Subunit F of the V-type ATP synthase from an unclassified Candidatus Bathyarchaeota archaeon posed a mixed chemical problem. The site combined hydrophobic side chains on strands and helices with exposed backbone groups and charges of both signs. A binder had to cover the greasy surface without leaving polar groups buried and unpaired.

Target sequence: MLKAYVIGNKDLVLSFKLIGIPGLSVSNKEEALIALNRIIETKEAEMIFISEDLSTLIENELDAVRLKNTGFLIVEVPGRSEVKGELPSVQKLIQKILKVRV

Starting minibinder, 87 residues: MVESRLRRWLRRVKREIKDFLSRRGGGSDDDVDEAIKLLLDILVAIVRAVRKKVSDDDEEEEEKAFLLVLLLVIKIIIVIVDILKKS

The predicted pose of the binder on its target:
């Protein structure tokens, strides 16, 4: 059975956990690189899902993995960040609530 | 739109799967193309069924629908890759 892991924010990791895919919650480039390198060194997974925003931050390192490590399949996952500025910042939600106020 | 987002994403996934299998010296581009085409046809049907229950002008509900379909697809993709890498 092919093993998979997800690297992303807390919401993405929780979503993948619901379908039985373990993950590593990260919030920046440095944490994403640490998570990626851990998976590669331990071979915990053969298939690595990574959010598009994090993939952009570590694109060169992902390309290096693809070239050097034939045993890993890396797949970018669109997340909430793909709906940039359309979905809520807390500010947009607050503004929507304020418009309903009398 | 959920359908167009899924099509774009599946095109990228197909490319990654082909590259992965090629690096391992196995797999068939035709088998990957056939598997992804079948998956896309099924997902379009599912998206259309879900869309009847979700308003297009509710961005939060549309994003939830996209996420649900995406998670289903991911489970299926893992199975597809597992089968194809063994052949």
């Amino acid at each position: 059975m092919l093993k998979a892991y997800v690297i992303g924010n807390k919401d993405l990791v929780l979503s993948f956990k619901l379908i039985g895919i373990p993950g590593l919650s990260v919030s920046n480039k440095e944490e994403a690189l640490i998570a990626l390198n851990r998976i590669i060194e331990t071979k915990e997974a053969e298939m690595i899902f990574i959010s598009e925003d994090l993939s952009t931050l570590i694109e060169n390192e992902l390309d290096a993995v693809r070239l050097k490590n034939t045993g890993f399949l890396i797949v970018e996952v669109p997340g909430r960040s793909e709906v940039k500025g359309e979905l809520p910042s807390v500010q947009k939600l607050i503004q929507k609530i304020l418009k309903v106020r009398v | 739109m959920v359908e167009s987002r899924l099509r774009r994403w599946l095109r990228r996934v197909k490319r990654e799967i082909k590259d992965f299998l090629s690096r391992r010296g196995g797999g068939s581009d035709d088998d990957v193309d056939e598997a992804i085409k079948l998956l896309l046809d099924i997902l379009v049907a599912i998206v259309r069924a879900v869309r009847k229950k979700v308003s297009d002008d509710d961005e939060e509900e549309e994003e939830k629908a996209f996420l649900l379909v995406l998670l289903l697809v991911i489970k299926i993709i893992i199975v597809i890759v597992d089968i194809l890498k063994k052949s």

All structures and binding effects here were computed, not measured, and may be mistaken.

In the starting model, the binder's third helix lay against target Leu2, Phe16, Ile19 and Phe49, while its first helix ran along target Arg66 and the stretch from Thr70 to Pro78. At each step, a script made swaps in the parent, meaning the best binder so far.

## Step 1: Glu59Lys, Leu67Ile

Binder Glu59 formed a salt bridge with target Lys92, and binder Leu67 grazed target Ser15. Relative to the parent, the swaps made the predicted interaction neither stronger nor weaker, and they were dropped. Neither new residue held a contact, suggesting that the salt bridge was worth little.

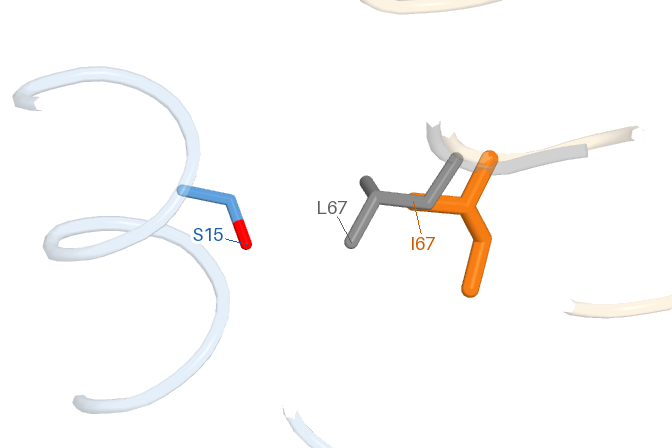
Leu67Ile beside target Ser15, with the old side chain gray, the new one orange and the target residue blue. Only one of the repeated predictions is pictured each time, with dashes for its possible hydrogen bonds; only those that persist from model to model count as bonds in the text.

## Step 2: Met1Ser, Leu67Met

Binder Met1 had no lasting contact, and Leu67 only brushed target Ser15. Introducing these swaps improved predicted binding, and both were kept. Ser1 stayed free, while Met67 reached target Val90. Methionine's longer, flexible chain plausibly helped, though its effect was not isolated.

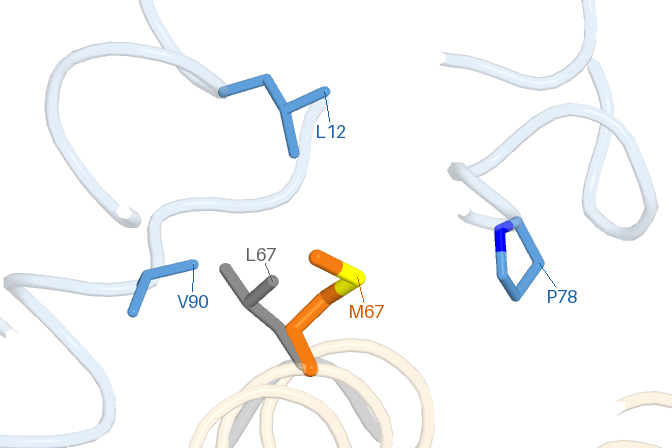
Leu67Met near target Leu12, Pro78 and Val90, with the old binder laid onto the new pose.

## Step 3: Arg23Phe, Met67Leu

Binder Arg23 hydrogen-bonded to the backbone of target Arg66 and Phe72, and binder Met67 rested on target Val90. The variant complex was predicted to be looser, so the parent stood. Phe23 touched only target Thr70, and Leu67 held no contact. Either loss could have been responsible.

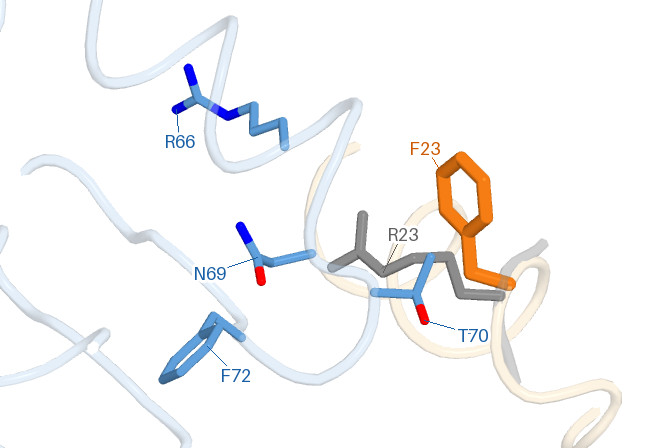
Arg23Phe among target Arg66, Asn69, Thr70 and Phe72.

## Step 4: Trp9Arg, Val81Leu

Binder Trp9 lay on target Pro78 and hydrogen-bonded to the target's Glu76 backbone, while binder Val81 met target Leu2 and Leu73. The swaps made the predicted interaction far weaker and were discarded. No reliable pose emerged, so contacts could not explain why. Losing the indole ring and crowding position 81 were both possibilities.

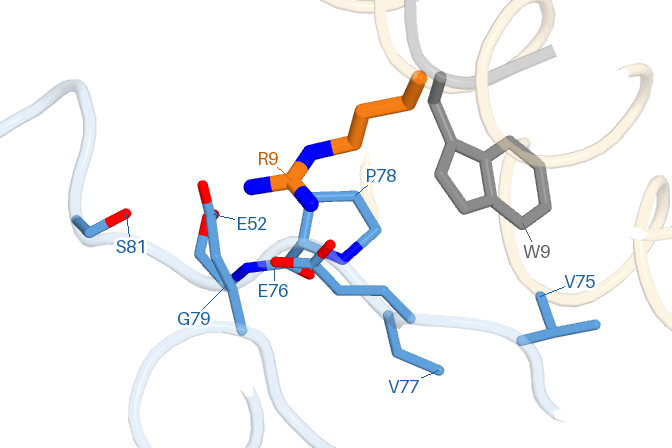
Trp9Arg laid onto the parent's pose, near target Val75, Glu76 and Pro78.

## Step 5: Glu16Gln, Glu63Thr

Binder Glu16 formed a salt bridge with target Arg66, and binder Glu63 leaned on target Arg80. The swaps brought a decline in predicted binding and were dropped. Gln16 merely skimmed the target, Thr63 met target Lys84, and binder Arg23 lost its bond to target Phe72. The contacts singled out no cause.

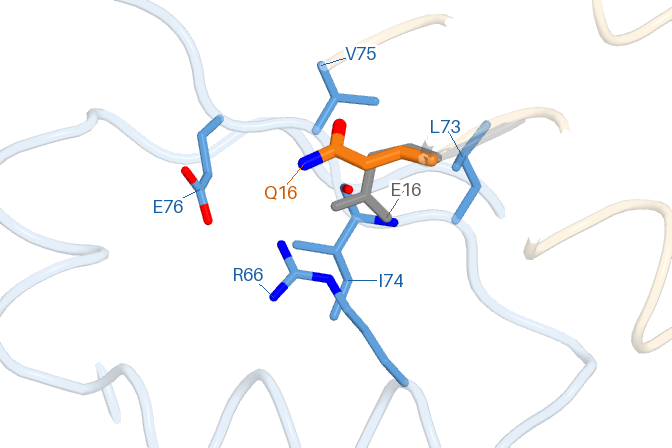
Glu16Gln near target Arg66, Leu73 and Glu76.

## Step 6: Arg23Tyr, Glu60Tyr

Binder Arg23 held the target backbone, while binder Glu60 sat near the like charge of target Glu86. The modelled complex was likely looser with the tyrosines, and the parent stayed. Tyr23 touched only target Thr70, and Tyr60 made glancing contacts. The lost hydrogen bonds probably outweighed both the relieved repulsion and a new salt bridge from binder Arg24 to target Glu46.

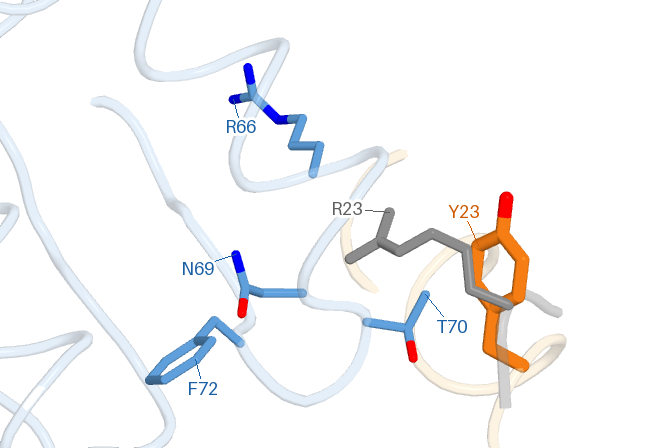
Arg23Tyr beside target Arg66, Thr70 and Phe72.

## Step 7: Glu63Asp, Ile77Leu

Binder Glu63 lay against target Arg80, and binder Ile77 just reached target Met47. The swaps left the predicted interaction about as strong as the parent's and were not kept. Leu77 settled onto target Met47, Asp63 lost contact, and binder Arg12 lost a salt bridge to target Glu76. These changes may have been small or offsetting.

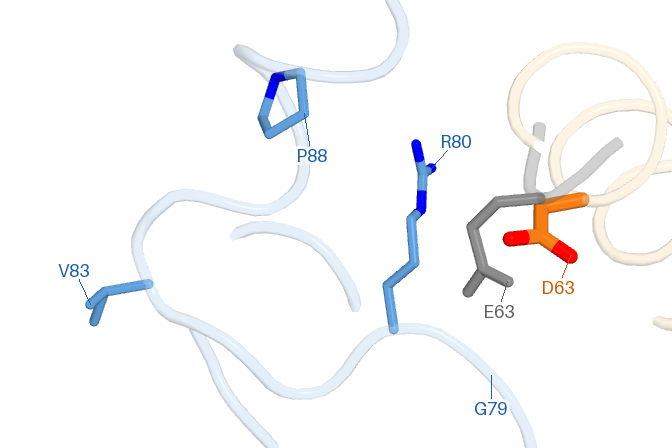
Glu63Asp near target Gly79, Arg80, Val83 and Pro88.

## Step 8: Arg23Pro, Phe66Tyr

Binder Arg23 bonded to the target backbone, and binder Phe66 covered target Pro78. Introducing the pair gave a large decline in predicted binding, and it was rejected. Tyr66 still covered target Pro78, but Pro23 touched only target Thr70. Proline was the likelier cause, since it donates no hydrogen bonds and can distort a helix.

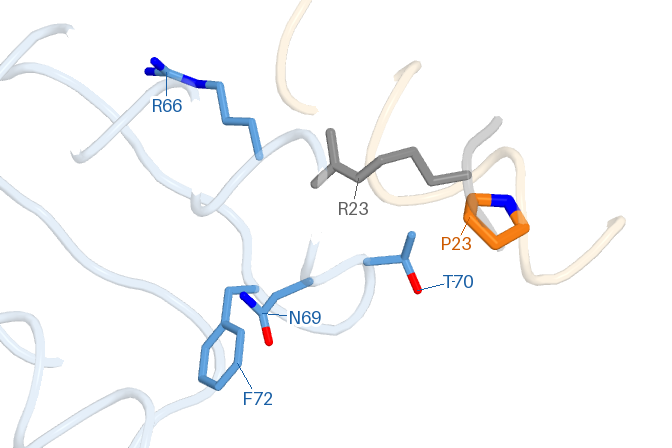
Arg23Pro beside target Arg66, Thr70 and Phe72.

## Step 9: Glu16Lys, Ile78Val

Binder Glu16 paired with target Arg66, and binder Ile78 nestled among target Leu2, Ile21, Met47 and Phe49. The modelled complex was likely no different in strength, so the parent remained. Lys16 sat near the positive target Arg66 but paired with target Glu76, while Val78 retained target Leu2 and Phe49. Added packing by binder Ile74 may have compensated for the smaller valine.

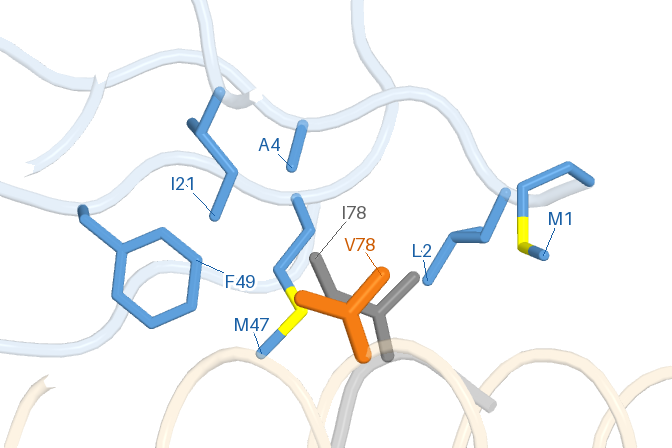
Ile78Val among target Leu2, Ile21, Met47 and Phe49.

## Step 10: Ser22Arg, Ile42Glu

Neither binder Ser22 nor Ile42, on the second helix, touched the target consistently. Relative to the parent, the swaps made the predicted interaction far stronger, and both were kept.

Arg22 remained free, but Glu42 lay against target Leu93 and Lys96, forming a salt bridge with the lysine. The pose shifted, bringing binder Leu38 onto target Val100, binder Leu39 onto target Ile97 and binder Trp9 onto target Val75. The charge pair may have recruited the second helix to the interface, although a contribution from Arg22 could not be excluded.

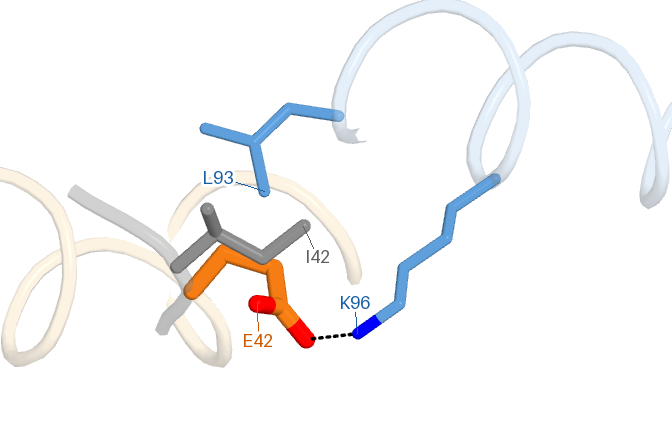
Ile42Glu with target Leu93 and Lys96, the old binder laid onto the new pose.

## Step 11: Glu34Asn, Met67Ile

Binder Glu34 now touched target Val100, and binder Met67 lay along target Gly79, Ser81 and Val83. The swaps produced a decline in predicted binding and were dropped. Asn34 lost contact, Ile67 moved to target Arg80, Ser81 and Glu82, and binder Trp9 and Ile46 lost some packing. Branched isoleucine perhaps fitted this loop less well, but either swap could have mattered.

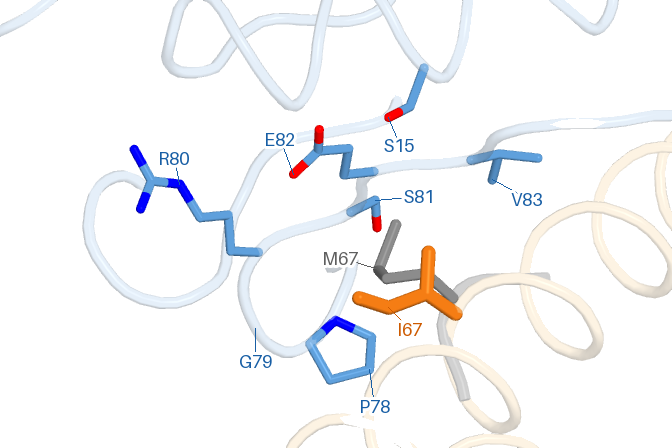
Met67Ile beside the target loop from Pro78 to Val83.

## Step 12: Asp19Glu, Ser55Asp

Binder Asp19, in the first helix, and Ser55, in a loop, had no stable target partners. The variant complex was predicted to be about as tight as the parent's, and the parent stayed. The new residues also found no partners, which probably explained the indifference.

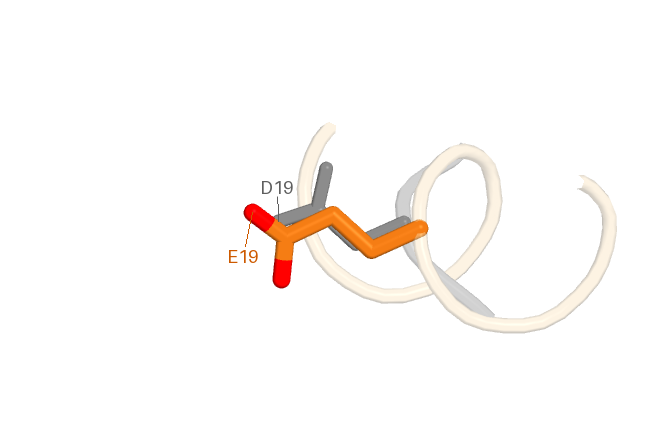
Asp19Glu, with no target residue close enough to draw.

## Step 13: Arg23Lys, Glu59Pro

Binder Arg23 bonded to the backbone of target Arg66 and Phe72, while binder Glu59 was now unengaged. The swaps neither strengthened nor weakened the predicted interaction and were not kept. Pro59 made no lasting contact. Lys23 retained the bond to target Arg66, suggesting that another long, positive donor could stand in for arginine.

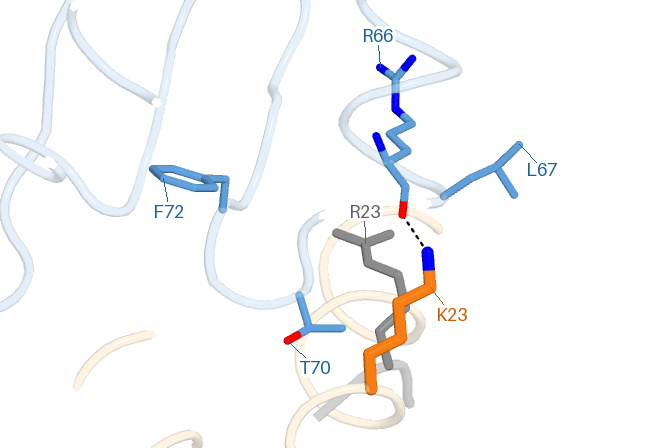
Arg23Lys near target Arg66, Leu67, Thr70 and Phe72.

## Step 14: Arg23Gln, Phe66Asn

Binder Arg23 held its backbone bonds, and binder Phe66 covered target Pro78 and Gly79. With these swaps came a steep decline in predicted binding, and they were discarded. Gln23 kept only target Thr70, Asn66 disengaged, and binder Trp9, Ile46 and Met67 lost some packing. Removing hydrogen bonds and an aromatic contact together probably loosened the wider interface.

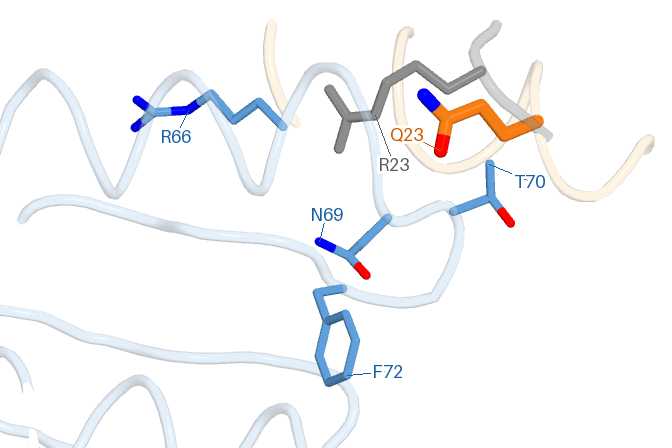
Arg23Gln beside target Arg66, Thr70 and Phe72.

## Step 15: Lys64Ser, Leu68Lys

Binder Lys64 had no steady partner, while Leu68 rested on target Val83 and Leu87. The modelled complex was likely tighter, and the variant became the parent. Ser64 stayed free, and Lys68 kept leucine's contacts, presumably through its hydrocarbon stem. Binder Leu39 and Glu42 actually lost some packing, so the contacts did not explain the gain.

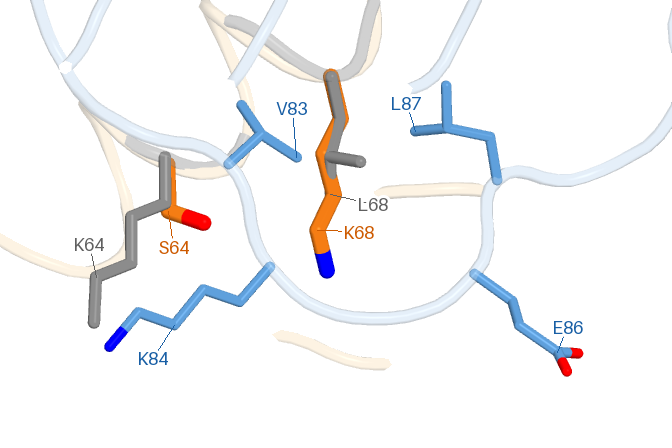
Leu68Lys and Lys64Ser near target Val83, Lys84, Glu86 and Leu87.

## Step 16: Arg23Lys, Ser28Val

Binder Arg23 still bonded to target Arg66 and Phe72, and binder Ser28 sat unengaged in a loop. The swaps left the predicted interaction essentially unchanged, so the parent stood. Lys23 again kept the backbone bond to target Arg66, apparently the more important one. Val28 stayed free, and binder Leu84 and Ser87 reached target Arg101 without evident net benefit.

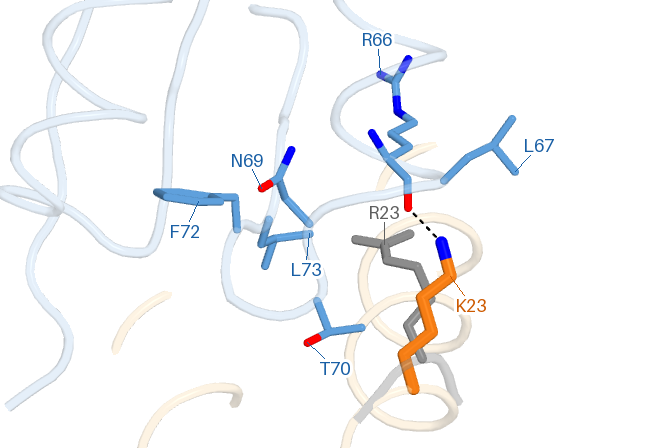
Arg23Lys among target Arg66, Thr70, Phe72 and Leu73.

## Step 17: Ile17Phe, Asp31Gln

Binder Ile17 grazed target Leu73, and binder Asp31 formed a salt bridge with target Arg101. Introducing the swaps lowered predicted binding, and they were dropped. Phe17 gained no packing, and Gln31 only brushed target Arg101 and Val102. The lost negative charge or the added bulk could have been the cost.

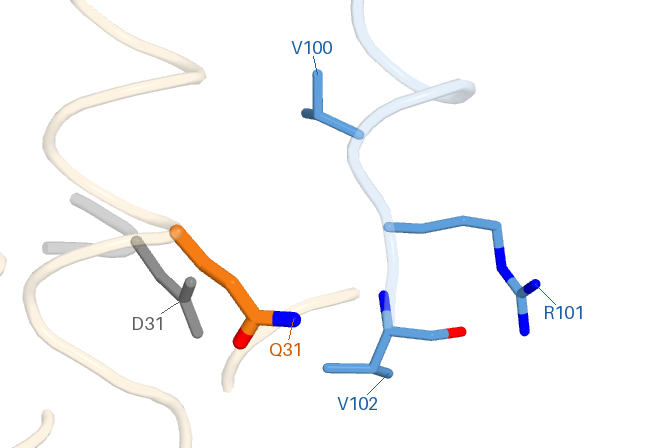
Asp31Gln near target Val100, Arg101 and Val102.

## Step 18: Glu16Gln, Asp31Glu

Binder Glu16 and Asp31 paired with target Arg66 and Arg101, respectively. The variant complex was predicted to be no tighter or looser, and the parent remained. Gln16 hydrogen-bonded to target Glu76, while Glu31 held no contact. Neither salt bridge therefore seemed essential, which cast some suspicion on Glu63Thr in step 5 and Ile17Phe in step 17.

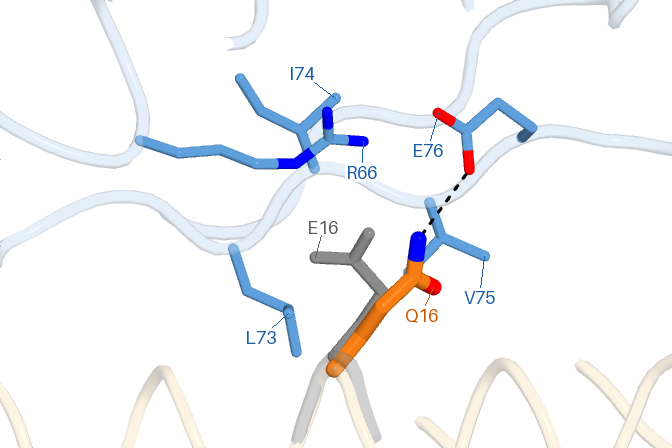
Glu16Gln beside target Arg66, Val75 and Glu76.

## Step 19: Met67Tyr, Ile78Val

Binder Met67 lay along target Gly79, Ser81 and Val83, and binder Ile78 met target Leu2, Ile21 and Phe49. The swaps made the predicted interaction far weaker and were rejected. Tyr67 pressed against the loop and hydrogen-bonded to the target's Pro78 backbone, while Val78 exchanged target Ile21 for Met47. Valine had been tolerated in step 9, so the rigid ring seemed the likelier cause, though the pose had since shifted.

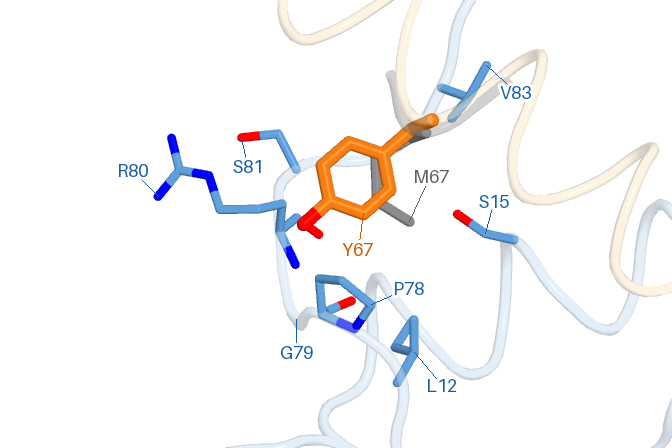
Met67Tyr against target Pro78, Gly79, Arg80 and Val83.

## The resulting binder

The best design came from step 15 and was predicted to bind far better than the start. It carried Met1Ser, Ser22Arg, Ile42Glu, Lys64Ser, Leu67Met and Leu68Lys.

Final sequence: SVESRLRRWLRRVKREIKDFLRRRGGGSDDDVDEAIKLLLDELVAIVRAVRKKVSDDDEEEEESAFMKVLLLVIKIIIVIVDILKKS

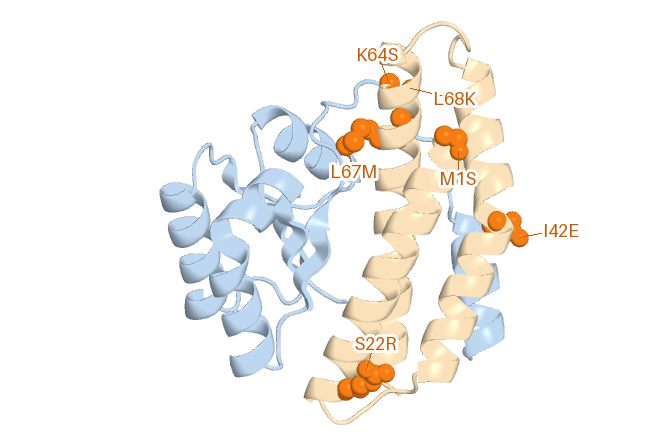
The final complex, with the target pale blue, the binder pale orange and side chains that differ from the start as orange spheres.

## What the predictions favored

The modelled interface rested on a largely hydrophobic third helix. Binder Leu71, Ile74, Ile78 and Val81 covered the patch around target Leu2, Phe16, Ile19 and Phe49, while binder Leu72, Ile76, Val79, Ile80 and Ile83 met the target from Leu87 to Leu98. Most of these positions were never varied. Along the target loop beginning at Pro78, the predictions favored an aromatic ring at binder position 66 and flexible methionine at 67, with Ser64 and Lys68 as a pair.

On the first helix, they favored keeping Trp9 and a long, positive hydrogen-bond donor at position 23, arginine or lysine, that reached the backbone of target Arg66. Binder position 16 appeared more permissive. The largest gain came when Glu42, introduced alongside Arg22, paired with target Lys96 and the second helix gained hydrophobic contacts.

The predictions argued against aromatic residues, proline or glutamine at binder position 23, and against replacing Met67 with a branched or aromatic side chain. Designs carrying Trp9Arg or Phe66Asn also fared much worse. Because every swap came with a partner, each of these single-position preferences remained an inference.